The binder, a helical minibinder, covered a patch of β-strands and adjoining loops on a thioesterase domain-containing protein from Acinetobacter. Charged side chains lay beside hydrophobic ones on this surface, and the loops exposed stretches of backbone.

Target sequence: MSEQYLDPFAQFLGIDITFKSFEKSIAELSIQPQHLNVLGTVHGAVIFAIADASFARACNAGEDLFIGMQTEIRYMGQVKGKRLIATAKLIGGSKKLAHYQVEISDELGSNVAFFTATAFKLEKR

Starting binder sequence: GEIELTEEEKKAFKMAKALEKAAKEGKPGSKEFREKIKKAFGIPDDEEILDKLSEVATIFKRMMVENPGSKKIKKAYKVAAEMYKDFKENQ

This is the structural model for those sequences.
């Protein structure tokens, strides 16, 4: 694990953060049998998990702490490759809010899902 | 100026170049093409071809995020991703 992010669920799934900044992040997952549903396709919960992991890593990349307050995911297509890739990008914000989009694809460029989120900045002194 | 590439990235470009050359010279998925690719990648079995192509495509997709204007990286990505698709369809 190159970048240690204390997210035990992401670690359990094998999600790795391969690029991070407040403006964007990349999360990657090598697809394994435990990530599949009974039909042999990638589980929607796994797709949500990698999207959420990339979002959380981006909004918490700096010194401020954020917590997710809203998410939405639209599942748009099947994975055809062997890896999931989630790319989070900051799309707006205010003093207390940061808004992100996350594009979820495979290494082949398949359009797997689109995710949006709003993070709320926690108070610190 | 020159970009310092990781050893992984250097290997990925070497593989993409070999794939591009092989695609110009033969049919993807043929026995001869599979043997060329296995030799170029240093792998023993056909089953590992898709794994290696997936690995190469992933490296370039990551590099495209970090270097969005690079035509060289985008071209290398397309070679690897298209070869994966062709190989899977001809399995």
């Amino acid at each position: 694990m190159s970048e240690q992010y204390l997210d035990p669920f992401a670690q359990f799934l094998g999600i790795d953060i391969t690029f991070k900044s407040f403006e964007k992040s990349i999360a990657e997952l090598s697809i394994q049998p435990q990530h599949l549903n009974v039909l042999g396709t990638v589980h929607g919960a796994v797709i949500f998990a990698i999207a959420d992991a990339s979002f959380a890593r981006a909004c918490n990349a700096g010194e401020d702490l954020f917590i997710g307050m809203q998410t939405e995911i639209r599942y748009m297509g099947q994975v055809k490759g062997k890896r999931l890739i989630a790319t989070a990008k900051l799309i707006g914000g205010s003093k207390k809010l940061a808004h992100y989009q996350v594009e979820i694809s495979d290494e082949l460029g398949s359009n797997v899902a689109f995710f949006t989120a709003t993070a709320f900045k926690l108070e610190k002194r | 100026g020159e970009i310092e590439l990781t050893e992984e990235e250097k290997k990925a470009f070497k593989m993409a170049k070999a794939l591009e050359k092989a695609a110009k010279e033969g049919k993807p998925g043929s026995k001869e093409f599979r043997e060329k690719i296995k030799k170029a990648f240093g792998i023993p079995d056909d089953e590992e071809i898709l794994d290696k192509l997936s690995e190469v495509a992933t490296i370039f997709k990551r590099m495209m995020v970090e270097n969005p204007g690079s035509k060289k990286i985008k071209k290398a990505y397309k070679v690897a991703a298209e070869m994966y698709k062709d190989f899977k369809e001809n399995q």

The binder's third helix ran across the target from Lys82 and Glu107, past Arg83, Ile85 and Glu28, to Phe19, Lys24 and Ile26. Its fourth helix lay against the target loops Lys80–Lys82 and Glu107–Gly109. All structures and outcomes described here were computed, with the modelled interface as the basis for judgment, and none was measured. Each trial made replacements in the template, the best design up to that point.

## Trial 1: Positions 51, 85 and 88

The binder received Asp51→Trp, Lys85→Val and Lys88→Ile. Asp51 had formed a salt bridge with the target's Lys82, Lys85 had rested on its Leu108, and Lys88 had hydrogen-bonded to the backbone of its Lys80.

Predicted binding was far weaker, and the variant could not be placed reliably on the target. Losing the salt bridge or the hydrogen bond may have been responsible, but the effects could not be separated.

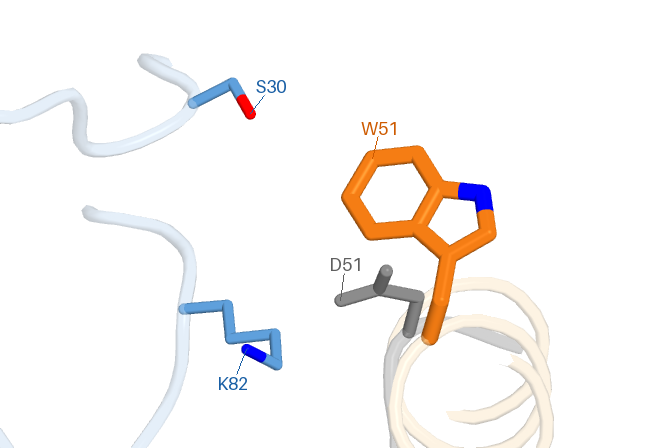
Asp51→Trp is overlaid on the template's pose near the target's Ser30 and Lys82, with the old side chain gray, the new one orange and target residues blue. Here and below, any dashes link polar atoms that lie close in one sampled model; some don't hold up in repeat predictions, and the text doesn't count them.

## Trial 2: Positions 51, 54 and 58

Asp51→Glu, Ser54→Ala and Thr58→Val all fell in the third helix. Alongside the Asp51 salt bridge, Ser54 had hydrogen-bonded to the target's Glu107, and Thr58 to its Arg83.

The combination left predicted binding much weaker, with no dependable pose. Glutamate kept the charge, but alanine and valine lack hydroxyl groups, so lost hydrogen bonds were a plausible cause.

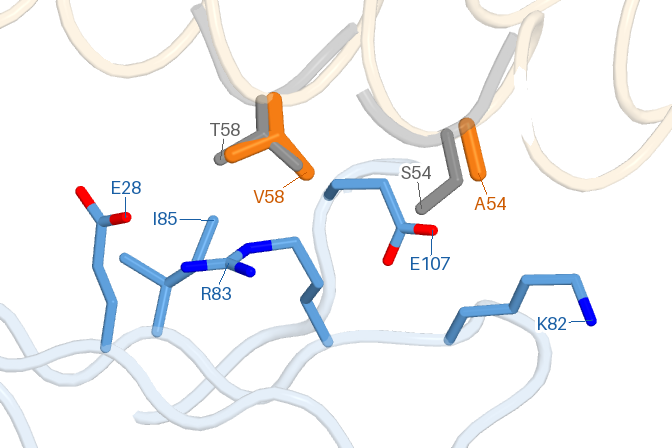
Thr58→Val and Ser54→Ala are overlaid on the template's pose beside the target's Lys82, Arg83 and Glu107.

## Trial 3: Position 57

Ala57→Gly removed a methyl group that had sat against the target's Glu107.

Predicted binding fell sharply, and the binder's position became uncertain. Glycine offers no side chain for packing and tends to destabilize helices, and either effect could have contributed.

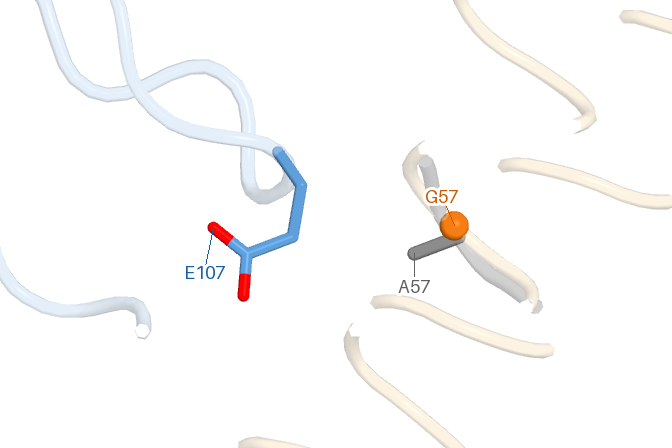
Ala57→Gly is superimposed on the template's pose next to the target's Glu107.

## Trial 4: Positions 50, 62 and 84

This trial combined Leu50→Asp, Arg62→Tyr and Tyr84→Phe. Leu50 had only grazed the target's Lys82. Arg62 had paired with its Glu28 while lying near the like-charged Arg83, and Tyr84 had covered its Gly81, Lys82 and Leu108.

The variant was predicted to bind far more weakly and had no convincing pose. Tyrosine cannot reproduce the salt bridge to Glu28, which offered one possible explanation.

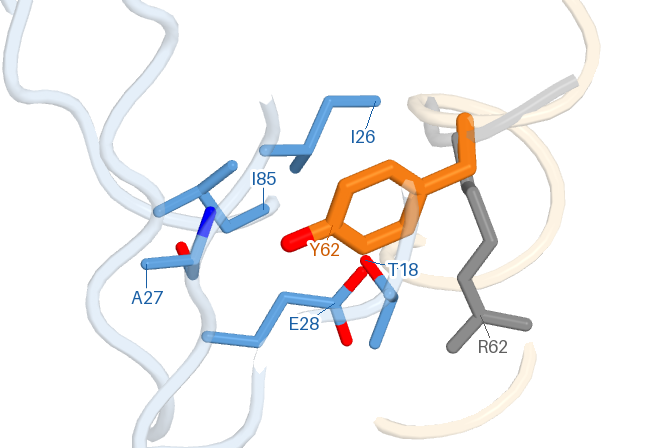
Arg62→Tyr is laid onto the template's pose near the target's Thr18, Ile26, Glu28 and Ile85.

## Trial 5: Position 61

Lys61→Phe exchanged a flexible, charged side chain for an aromatic one. The lysine had lain against the target's Ile85 and Glu107.

Predicted binding became stronger, and the variant became the template. Phe61 kept the contact with Ile85 and gave up the one with Glu107. The lysine had made no salt bridge, so its charge was probably dispensable, and a broad nonpolar ring may have suited the isoleucine better.

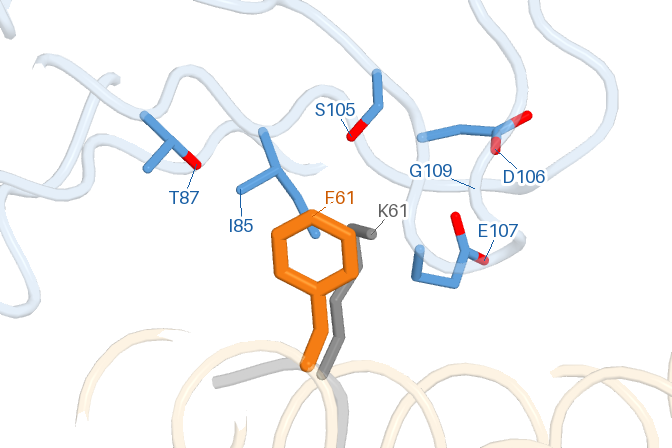
Lys61→Phe is shown with the target's Ile85, Thr87, Ser105 and Glu107.

## Trial 6: Position 77

Tyr77→His altered the fourth helix. The tyrosine had leaned on the target's Glu107 and hydrogen-bonded to the backbone of Glu107, Leu108 and Gly109.

The result was stronger predicted binding, and His77 joined Phe61 in the template. Histidine retained the bond to the Glu107 backbone and now packed against Leu108. The smaller ring may have fitted the loop more comfortably, despite giving up some hydrogen bonding.

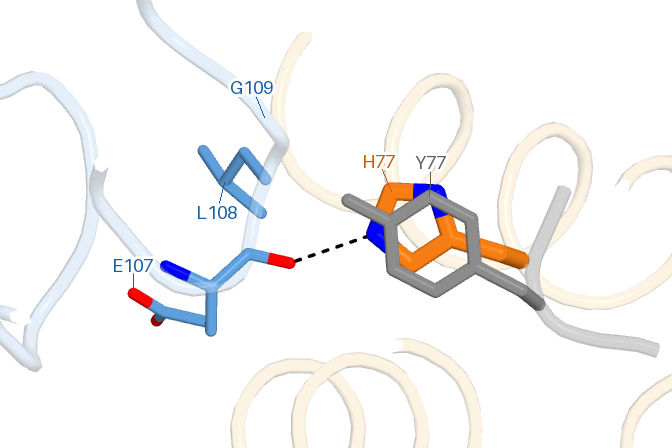
Tyr77→His is shown beside the target's Glu107, Leu108 and Gly109.

## Trial 7: Positions 50, 81 and 84

Leu50→Phe accompanied Ala81→Gly and Tyr84→Pro. Leu50 had brushed the target's Lys82, Ala81 had touched its Leu108, and Tyr84 had spanned its Gly81, Lys82 and Leu108.

Much weaker binding was predicted, without a trustworthy pose. Glycine and proline both disfavor helices, and together they may have disrupted the fourth helix as well as stripping away packing surface.

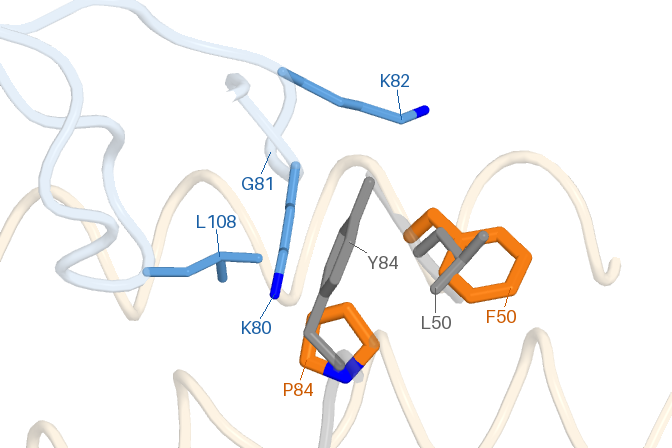
Tyr84→Pro and Leu50→Phe are shown with the target's Lys80, Gly81, Lys82 and Leu108.

## Trial 8: Position 54

Ser54→Lys put a long cation in place of a serine that had nestled against the target's Lys82 and Glu107 and hydrogen-bonded to the latter.

Predicted binding was far weaker, and no reliable arrangement emerged. Although lysine can pair with glutamate, the site probably had room only for a short side chain, and the target's Lys82 and Arg83 may have repelled the charge.

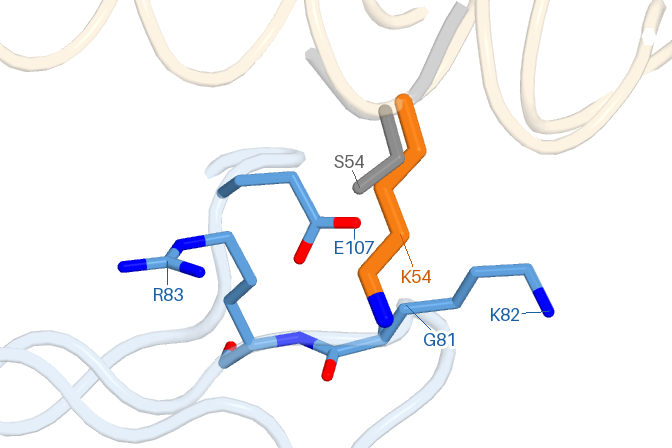
Ser54→Lys is overlaid on the template's pose among the target's Lys82, Arg83 and Glu107.

## Trial 9: Position 54

Ser54→Arg introduced a guanidinium group at the same serine, next to the target's Lys82 and Glu107.

This also made predicted binding much weaker and left the pose in doubt. Arginine is a versatile hydrogen-bond donor, but it likely shared lysine's problems of length and charge.

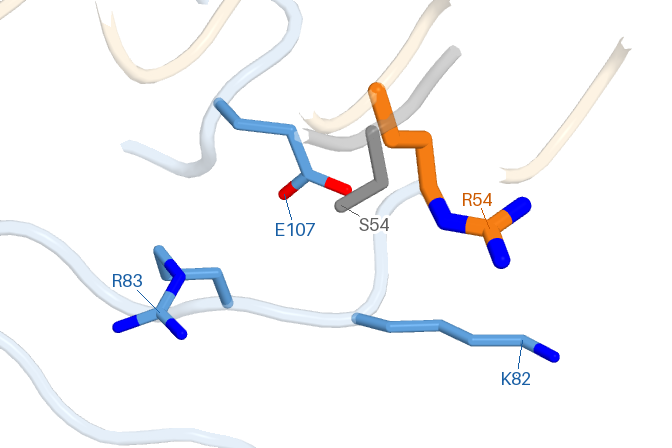
Ser54→Arg is shown with the target's Lys82, Arg83 and Glu107.

## Trial 10: Positions 61, 62 and 81

The replacements were Phe61→Leu, Arg62→Ser and Ala81→Pro. In this template, Phe61 had contacted the target's Ile85 and Ser105, Arg62 had formed a salt bridge with its Glu28, and Ala81 had met its Leu108.

The model predicted far weaker binding and did not settle on a pose. A smaller hydrophobic group, a lost ion pair and a proline within a helix were all possible causes.

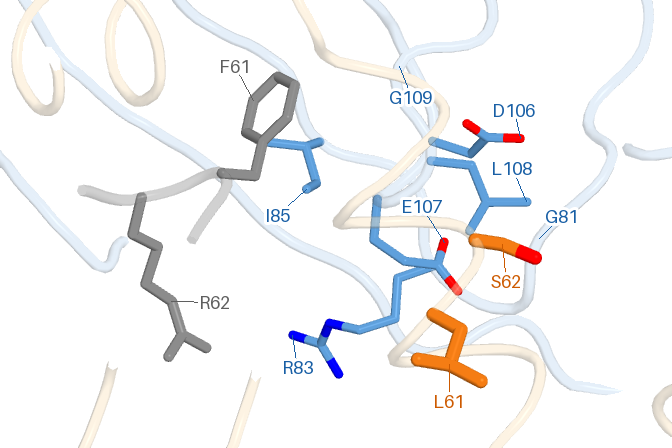
Phe61→Leu and Arg62→Ser are laid onto the template's pose near the target's Arg83, Ile85 and Glu107.

## Trial 11: Positions 66, 84 and 86

Glu66→Leu, Tyr84→Phe and Asp86→Ala were made together. Glu66 had only skimmed the target's Phe19 and Lys24, Tyr84 had covered its Gly81, Lys82 and Leu108, and Asp86 had made no lasting contact.

Predicted binding was stronger, and all three replacements entered the template. Leu66 packed against the target's Phe19 and Ile26, Phe84 kept the tyrosine's partners, and Ala86 stayed clear of the target. Elsewhere, Thr58 regained a hydrogen bond to the target's Arg83, and Arg62 no longer lay close to that like charge.

Matching leucine to a hydrophobic patch was a plausible source of the gain, although no variant isolated it. The result also suggested that Phe84 alone did not explain the loss in trial 4.

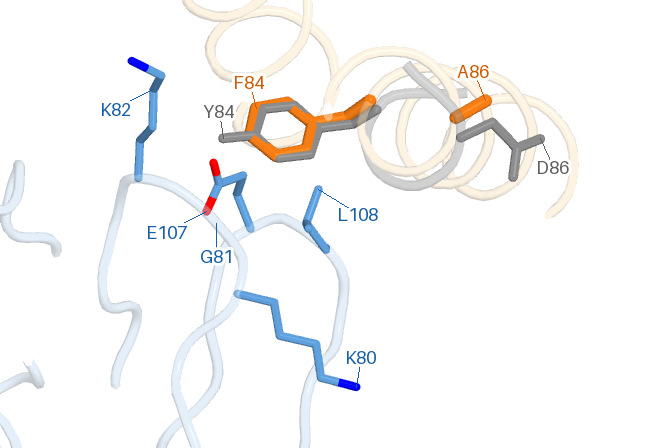
Tyr84→Phe and Asp86→Ala are shown with the target's Gly81, Lys82 and Leu108.

## Trial 12: Position 66

Leu66→Phe enlarged the side chain that had rested on the target's Phe19 and Ile26.

Predicted binding dropped steeply, and the complex could not be modelled with confidence. Hydrophobicity alone was apparently insufficient, and the rigid ring may have been too bulky for the space that leucine filled.

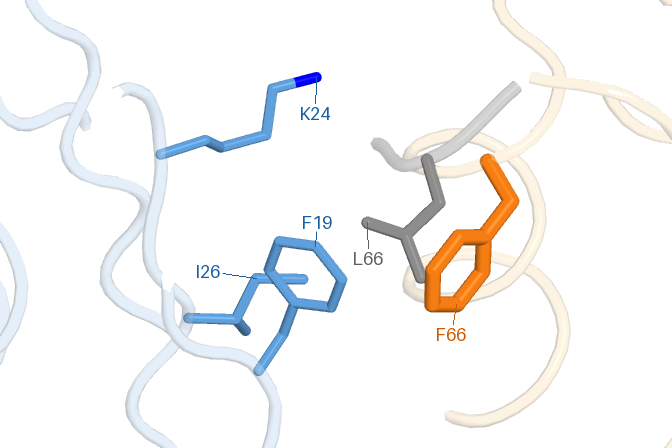
Leu66→Phe is superimposed on the template's pose beside the target's Phe19, Lys24 and Ile26.

## Trial 13: Position 54

Ser54→Lys was made in the updated template, where the serine had still touched the target's Lys82 and hydrogen-bonded to its Glu107.

Once more, predicted binding was far weaker and the pose unresolved. The changes elsewhere had apparently done nothing to accommodate a long cation here.

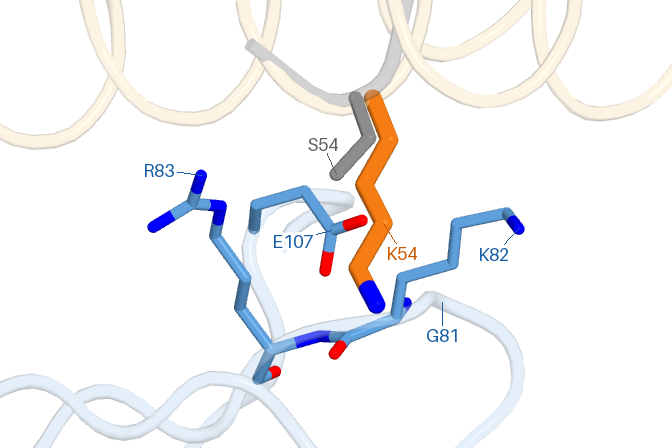
Ser54→Lys is overlaid on the template's pose near the target's Lys82, Arg83 and Glu107.

## Trial 14: Position 87

Phe87→Thr replaced an aromatic residue of the fourth helix that had made no persistent contact with the target.

Predicted binding was essentially unchanged, so the template kept Phe87. Threonine likewise stayed out of the interface, which probably explained the small effect.

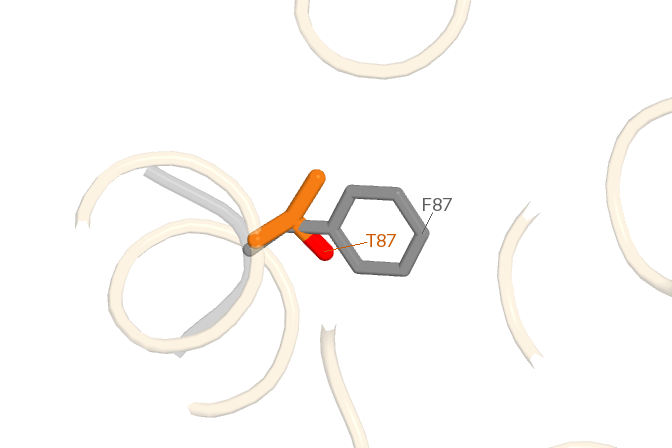
Phe87→Thr is shown with no target residue close enough to be drawn.

## Trial 15: Position 58

Thr58→Ser removed a methyl group from a residue that had both packed against and hydrogen-bonded to the target's Arg83.

Predicted binding stayed about the same, and Thr58 was retained. Ser58 made only glancing contact with the target's Glu28, Arg83, Ile85 and Glu107, while the binder's Ser54 gained a hydrogen bond to Arg83. That new bond may have made up for the lost one.

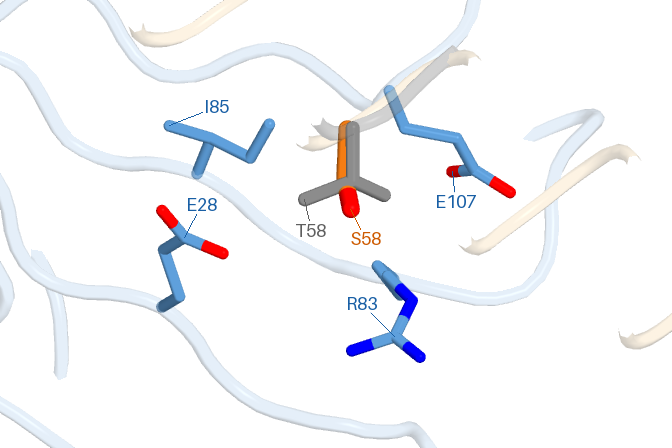
Thr58→Ser is shown with the target's Glu28, Arg83, Ile85 and Glu107.

## Trial 16: Position 88

Lys88→Leu replaced the lysine that had hydrogen-bonded to the backbone of the target's Lys80.

Far weaker binding was predicted, with no credible pose. Leucine's side chain cannot donate a hydrogen bond, so the binder may have lost an anchor at the edge of the interface. Isoleucine in trial 1 had the same limitation.

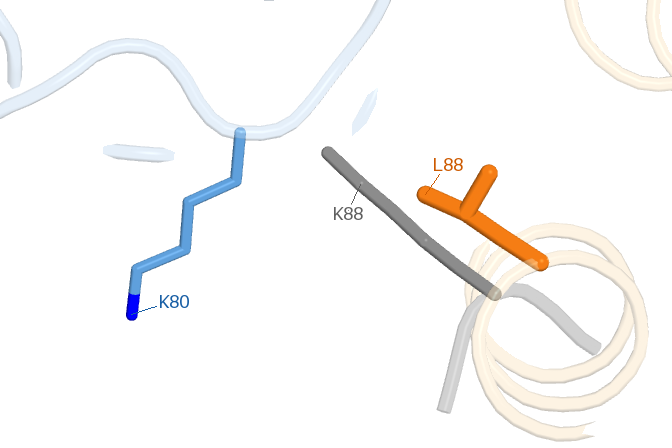
Lys88→Leu is laid onto the template's pose next to the target's Lys80.

## The resulting interface

The best design was the template from trial 11, carrying Lys61→Phe, Glu66→Leu, Tyr77→His, Tyr84→Phe and Asp86→Ala. Its interface was modelled with confidence, and its predicted binding was far stronger than that of the starting design.

Final binder sequence: GEIELTEEEKKAFKMAKALEKAAKEGKPGSKEFREKIKKAFGIPDDEEILDKLSEVATIFFRMMVLNPGSKKIKKAHKVAAEMFKAFKENQ

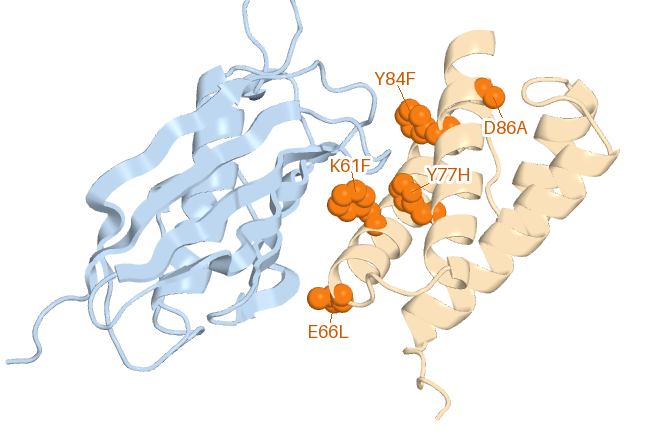
The final complex is shown with the target pale blue, the binder pale orange and the side chains that differ from the start as orange spheres.

The predictions favored well-fitted nonpolar side chains on the binder: Phe61 over the target's Ile85, Leu66 on its Phe19 and Ile26, Ala57 against its Glu107, and an aromatic ring at position 84 over its Gly81, Lys82 and Leu108. The binder's Val65, never varied, also packed against the target's Ile26.

Among polar contacts, they favored Ser54 for the target's Glu107, threonine or serine at position 58 near its Arg83, and His77 and Lys88 as hydrogen-bond partners for its loop backbones. The salt bridges from the binder's Asp51 to Lys82 and from its Arg62 to Glu28 persisted, although neither was tested alone.

The predictions disfavored long cations at binder position 54, glycine at 57, phenylalanine at 66 and leucine at 88. Less certainly, because those replacements came in groups, they also disfavored glycine or proline in the fourth helix.